User: The target is a TubC N-terminal docking domain-containing protein from Pseudorhodoferax, possibly just one domain of it. The binder is a nanobody, numbered sequentially along its chain.

Target: MTADRVCKLVFDAGMTMHADGAELVLKPAAKLTAELRALLVKHKADLLDFIRQADMLTAETLARAMAVCDRHDDSDQAREDMRREVIETPAHLKADLLEHFRQAYPGPGA

Starting nanobody: DVQLVESGGGLVQPGGSLRLSCAASESIARILSLAWYRQGPGEQRELVAVILVSGVASYADSVKGRFTISRDNAKNMVYLLMSNLRPEDTAVYYCNRLYGEPWGQGTQVTVSS

Predicted structure:
Amino acid sequence: MTADRVCKLVFDAGMTMHADGAELVLKPAAKLTAELRALLVKHKADLLDFIRQADMLTAETLARAMAVCDRHDDSDQAREDMRREVIETPAHLKADLLEHFRQAYPGPGA
Amino acid sequence: DVQLVESGGGLVQPGGSLRLSCAASESIARILSLAWYRQGPGEQRELVAVILVSGVASYADSVKGRFTISRDNAKNMVYLLMSNLRPEDTAVYYCNRLYGEPWGQGTQVTVSS
């Protein structure tokens, strides 16, 4: 089972997941089943690497998203909403989001 | 400042189908993630489905294969097509940005014989 699929299972269970140093942080922890916990323990190193790689995409995605906001002369609130949405995008979806911005708004990115 | 208004709920028999609608007050074309949530009697609100700006969708395990989320950016609409409904799908359904606030009134879905 791949790390992106495990991230999707966590998200589908109604939780968020992020890396804090060498630890996985899940919220809310009360939704964590024994079955899902076993997957997290088994794939912990791969999950940490995957999340870190997904987070590295966030800088370029933010730069592209802010350029789109500039092009549309968006309000401060709309820019903050966009920033939050980019940052809060689940790790298994961050690559898809970046690719969307690259394709829909081509040009010098990041 | 986008307001999202849910509609299309109702009473339906088990095994039935229902389509929920979510009308946005402003363009949704640049909203990155739109979602349906639900809250059953005495339960916490839970995520049901999310659709990204790319069109990629994700579903809670309890509704996979039965529910379909879609978005129509031209009409500023989000939809949830519910099929093969079960009594445990009974809830108030809410549409929002992923992790968004505030919440609308929701639309009641009741699955009962």

What is the site like?

Reply: It is mostly helical, with hydrophobic residues such as the target's F11, M82, L93 and L97 among charged ones such as D74, E85, E88 and D96. All the structures and binding effects here are computed, not measured. Each trial is compared with the template, the best design up to that point.

User: The first trial is Y99R in CDR3, where the binder's tyrosine rests against the target's T16 and E88. What happens?

Reply: The mutation is predicted to improve binding, and it enters the template. R99 lies against the target's F11, perhaps because its long, flexible chain suits that aromatic surface. Elsewhere, the binder's D61 gains a salt bridge with the target's R5.

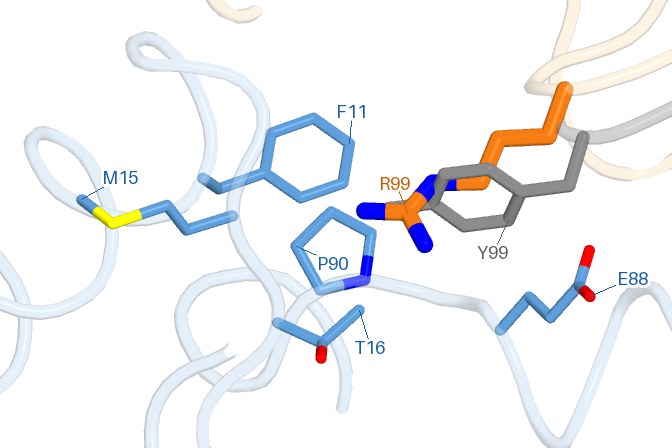
Y99R near the target's F11, T16 and E88, with the old side chain gray, the new one orange and target residues blue. Only one of the repeated predictions is pictured each time, with dashes for its possible hydrogen bonds; a bond that most other predictions lack is treated as absent in the text.

User: In CDR1, the binder's L32 nestles among the target's M82, E85, V86, L97 and F101, and its backbone hydrogen-bonds to E85. What does L32M do?

Reply: It is predicted to diminish binding sharply. Methionine keeps the hydrogen bond but loses touch with V86 and L97. Leucine's branched shape probably fits this hydrophobic pocket more snugly.

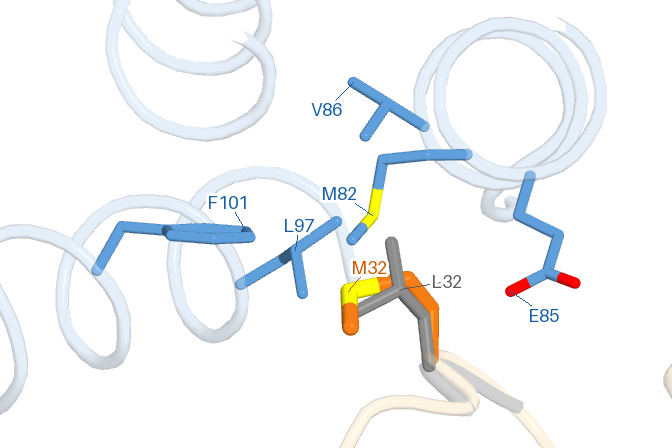
L32M among the target's M82, E85, V86, L97 and F101.

User: And L32N, in that same pocket?

Reply: This is predicted to impair binding severely, and no reliable pose emerges. Asparagine is close to leucine in shape, but its polar amide likely fares badly among greasy side chains.

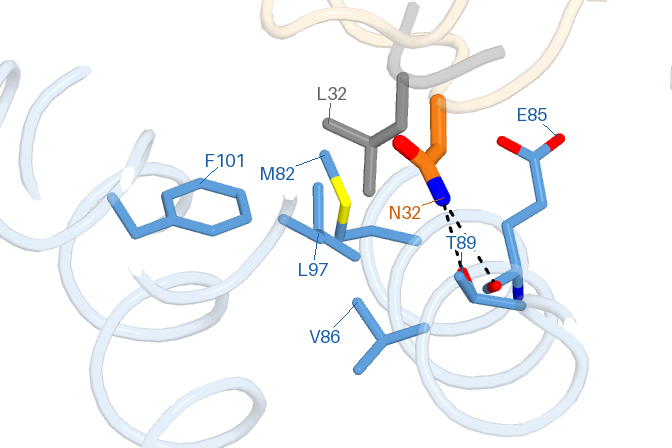
L32N with the target's M82, V86, L97 and F101.

User: The binder's V53, in CDR2, leans on the target's H100. How does V53A fare?

Reply: Trimming it is predicted to diminish binding. Alanine still reaches H100 but presumably covers less of it, and the binder's S58 slips off the target's L93.

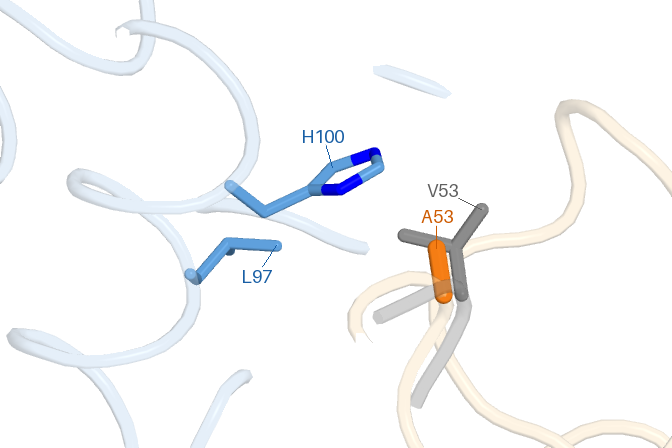
V53A beside the target's L97 and H100.

User: What about S54P with S58A? Of these CDR2 serines, S54 touches the target's H100, while S58 hydrogen-bonds to H92 and contacts L93.

Reply: Together they are predicted to impair binding greatly, leaving the nanobody's placement uncertain. Proline may distort the loop and alanine lacks the hydroxyl for H92, but their effects cannot be separated.

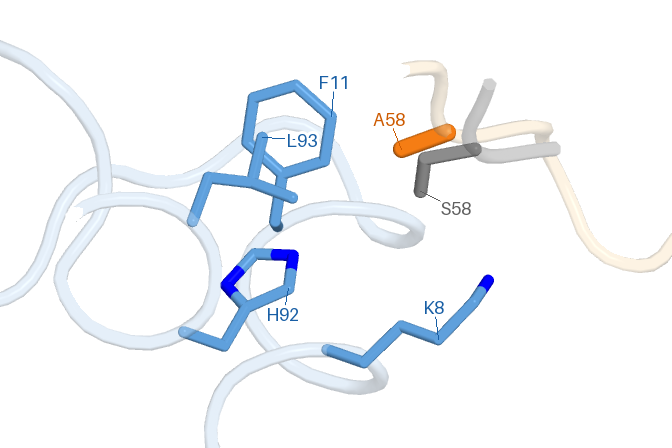
S58A near the target's H92 and L93.

User: The binder's I31, in CDR1, only grazes the target's E85. What comes of I31R?

Reply: The mutation is predicted to diminish binding considerably. R31 takes over the target's H72 and D74 from the binder's R30, and the backbone hydrogen bond to E85 passes from L32 to S33. The loop seems to slip out of register, with the new salt bridge merely replacing an old one.

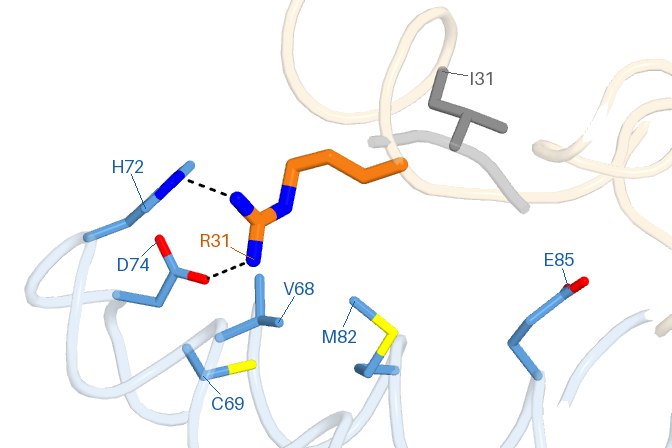
I31R with the target's H72, D74 and E85.

User: Take R30N with L98D. The binder's R30 lies on the target's H72 and pairs with D74; L98, in CDR3, contacts F11 and P90.

Reply: The pair is predicted to impair binding heavily, and the model finds no convincing pose. Asparagine cannot form the salt bridge, and aspartate brings charge to a hydrophobic patch. Either could be responsible.

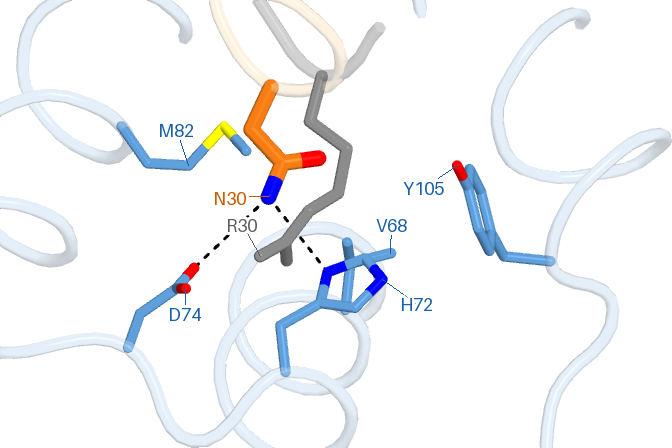
R30N near the target's H72 and D74.

User: How about L52I with G100R? In CDR2, L52 sits against the target's L93 and D96, while G100 in CDR3 has no lasting contact.

Reply: These are predicted to boost binding, and both join the template. I52 adds the target's L97 to its contacts. R100 forms a salt bridge with E88 and lies against R84 despite their like charge. Extra packing and charge pairing may both help, though neither is isolated.

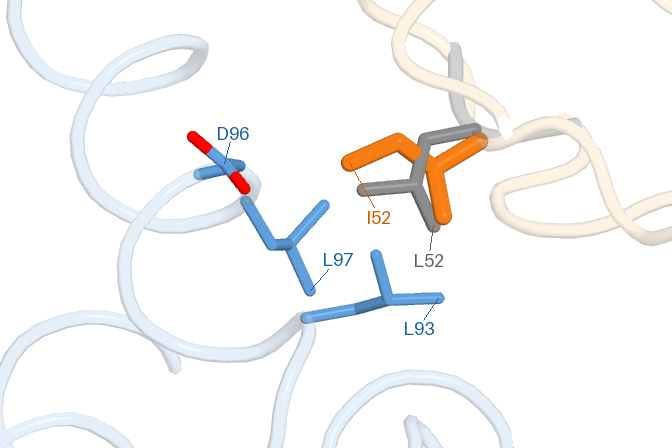
L52I beside the target's L93, D96 and L97.

User: With I52 touching the target's L93, D96 and L97, what does I52K do?

Reply: Lysine is predicted to diminish binding drastically. The nanobody adopts a different pose, with K52 paired to the target's E88. A charged tip is probably unwelcome between the target's leucines, even with D96 nearby.

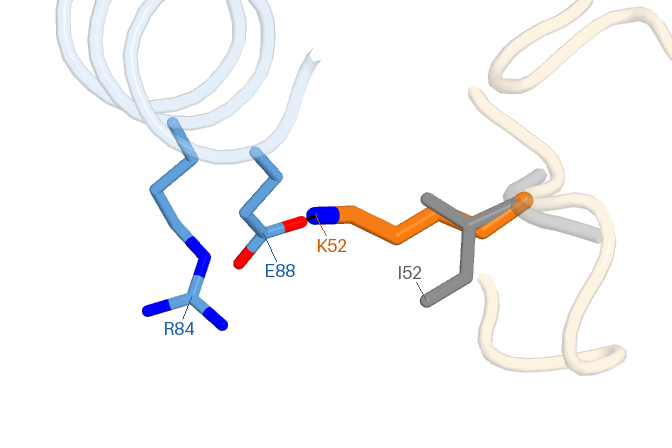
I52K in superimposed models, with the target's R84 and E88.

User: And S58D, where the binder's serine hydrogen-bonds to the target's H92 and touches L93?

Reply: It is predicted to leave binding about the same, so the template keeps serine. D58 holds both contacts and gains a salt bridge with the target's K8. However, it sits near the negative D12, the binder's D61 loses K8, and I52 loses L93. The gains and losses appear to cancel.

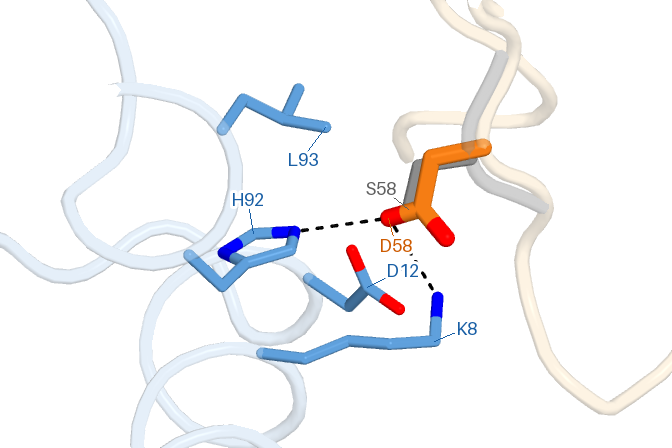
S58D with the target's K8, D12, H92 and L93.

User: What if S54L and S58W replace the serines, which contact the target's H100 and its H92 and L93, respectively?

Reply: The combination is predicted to impair binding substantially, with no dependable pose. Crowding is plausible, as is loss of the hydrogen bond to H92, but neither mutation can be singled out.

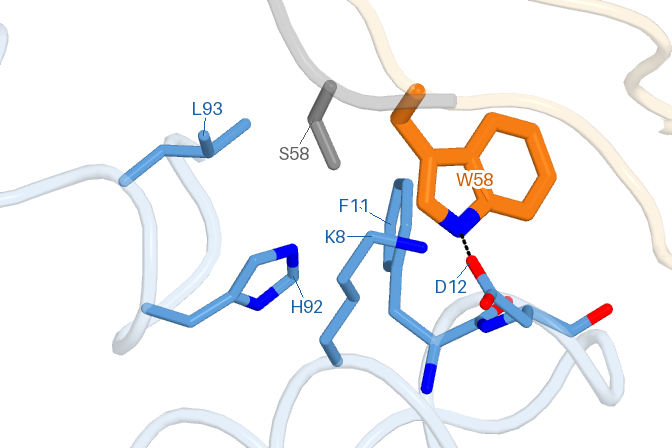
S58W near the target's F11, H92 and L93.

User: In the template, R99 lies on the target's F11 and hydrogen-bonds to the backbone of M15. What about R99P?

Reply: Proline is predicted to diminish binding. It makes no persistent target contact, and the binder's R100 loses its salt bridge to E88. It lacks arginine's reach and may also bend CDR3 unfavorably.

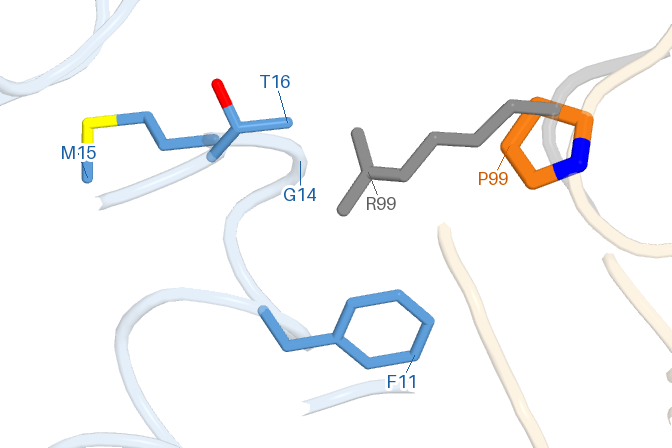
R99P beside the target's F11 and M15.

User: The binder's V50, in CDR2, just brushes the target's F11 and L93. How does V50L go?

Reply: This mutation is predicted to improve binding and becomes part of the template. L50 settles against the target's P90 and L93, although the binder's S58 loses L93. The longer side chain likely fills hydrophobic space that valine leaves open.

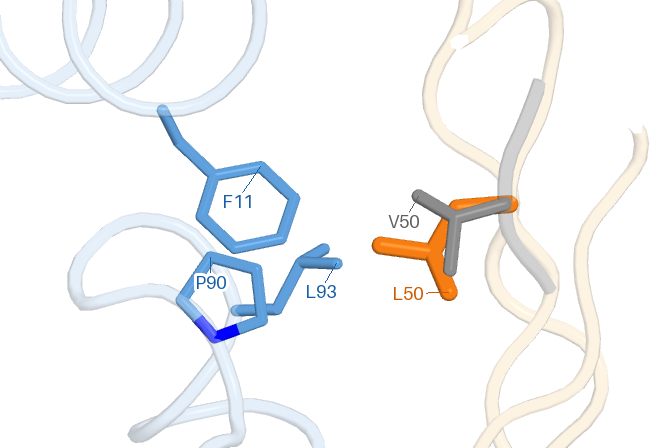
V50L with the target's F11, P90 and L93.

User: What does R99Y do in this template, where arginine contacts the target's F11 and the M15 backbone?

Reply: Restoring tyrosine is predicted to impair binding markedly. Y99 lies against the target's E88 and makes a backbone hydrogen bond to R84, giving up F11 and M15. As in the first trial, arginine seems better suited to that surface.

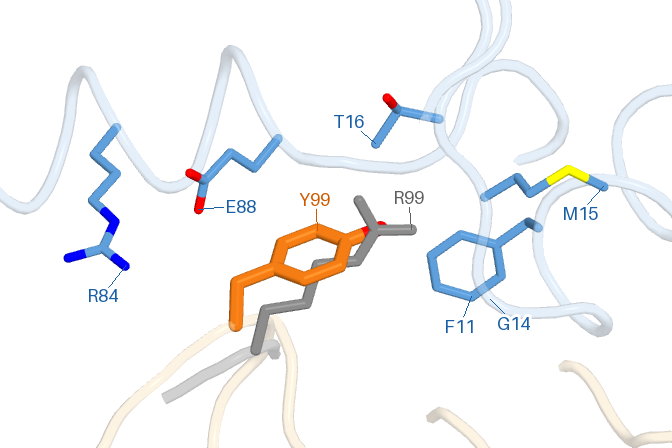
R99Y among the target's F11, M15, R84 and E88.

User: Consider S54W with S58A. The binder's S54 touches the target's H100, and S58 hydrogen-bonds to H92.

Reply: They are predicted to diminish binding steeply, and the pose is unresolved. Tryptophan may be too bulky, and alanine forfeits the hydrogen bond. S58A also appears alongside S54P, but never alone, so the cause stays open.

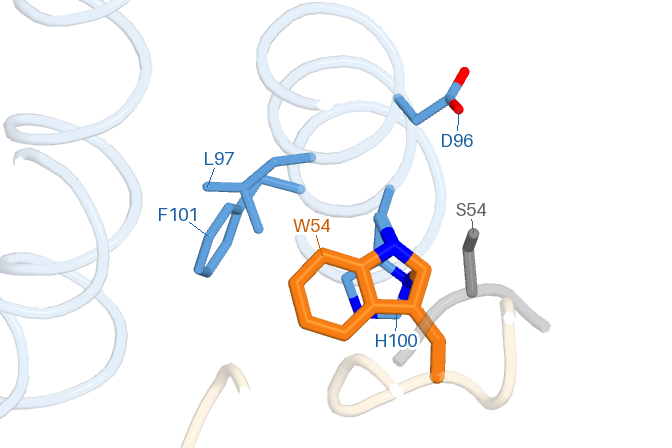
S54W near the target's D96, L97 and H100.

User: And L32F with L98A? The binder's L32 occupies the pocket around the target's V86 and L97, while L98 contacts F11 and E88.

Reply: This pairing is predicted to impair binding by a wide margin. F32 retains leucine's contacts, whereas A98 loses F11 and hardly reaches E88, and the binder's L50 leaves L93. Lost packing at position 98 is a plausible cause, but the larger ring might also strain the pocket.

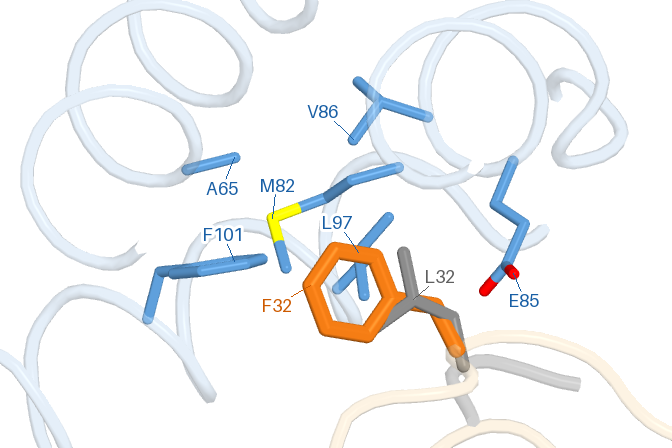
L32F among the target's M82, V86, L97 and F101.

User: What about R99Y with R100W? The binder's R99 engages the target's F11 and M15, and R100 engages R84 and E88.

Reply: The mutations are predicted to diminish binding greatly. Y99 again turns to R84 and E88, while W100 rests on the target's D81 and R84 with no salt bridge to E88. R99Y alone carries a large predicted penalty, so tryptophan's share is unclear.

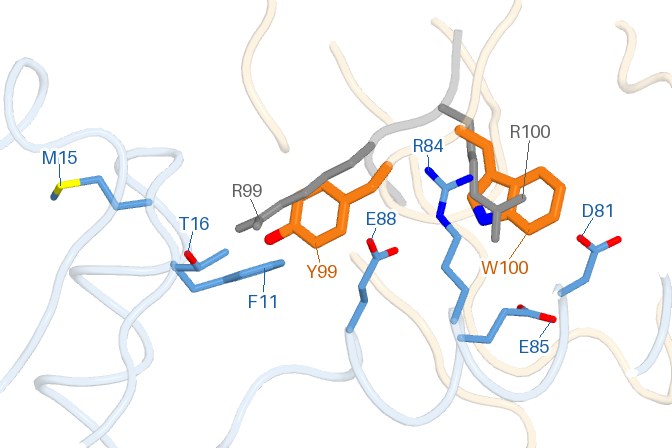
R99Y and R100W with the target's F11, D81, R84 and E88.

User: How does I52R with R99P fare? The binder's I52 contacts the target's D96 and L97, and R99 contacts F11 and M15.

Reply: These are predicted to impair binding severely, with no trustworthy pose. Proline is unfavorable by itself, and arginine at 52 may share lysine's difficulty in placing a charge there, so both could contribute.

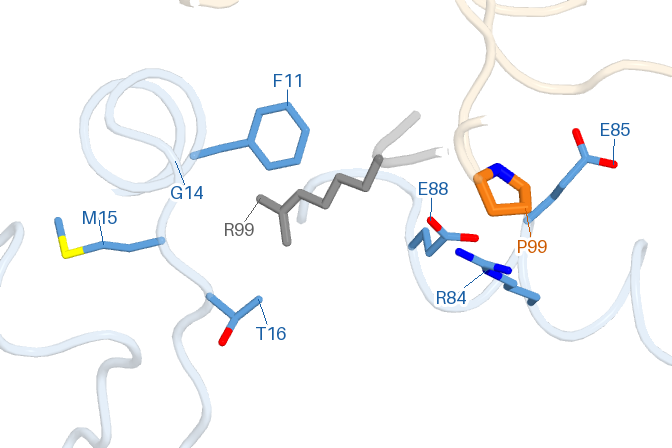
R99P in superimposed models, with the target's F11, M15 and E88.

User: Which design is best overall?

Reply: The template carrying V50L, L52I, Y99R and G100R. Together these are predicted to boost binding greatly over the start, and the modelled interface is confident.

Final nanobody: DVQLVESGGGLVQPGGSLRLSCAASESIARILSLAWYRQGPGEQRELVALIIVSGVASYADSVKGRFTISRDNAKNMVYLLMSNLRPEDTAVYYCNRLRREPWGQGTQVTVSS

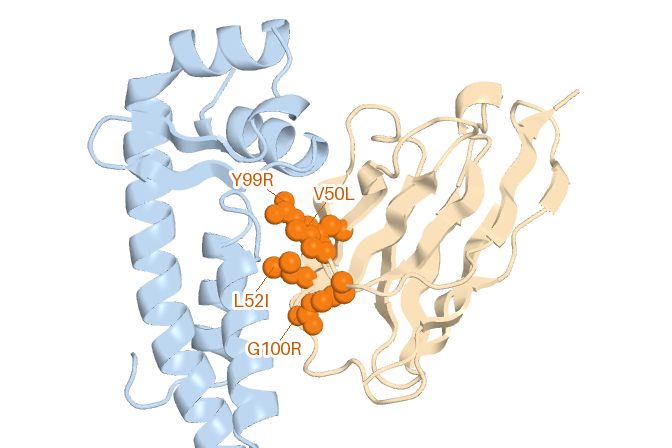
The final complex, with the target pale blue, the binder pale orange and the side chains that differ from the start as orange spheres.

User: So what does this target want from a binder?

Reply: The predictions favor well-fitted aliphatic side chains at the center. That means the binder's L32 in the pocket lined by the target's M82, V86, L97 and F101, L50 on P90 and L93, and V53 against H100. I52 on L97 and L98 on F11 fit this pattern, though their support comes partly or wholly from paired mutations.

Around that center, they favor arginine at binder position 99, reaching the target's F11 and the M15 backbone. The best design also pairs its R30, R97 and R100 with the target's D74, E85 and E88, without any trial isolating those salt bridges. Position 58 accepts serine or aspartate, both hydrogen-bonding to H92.

The predictions disfavor methionine or asparagine at 32, arginine at 31, positive charge at 52, alanine at 53, tyrosine or proline at 99, and replacing both serines at 54 and 58 with nonpolar residues. A new salt bridge seems to offer little when it displaces an existing one.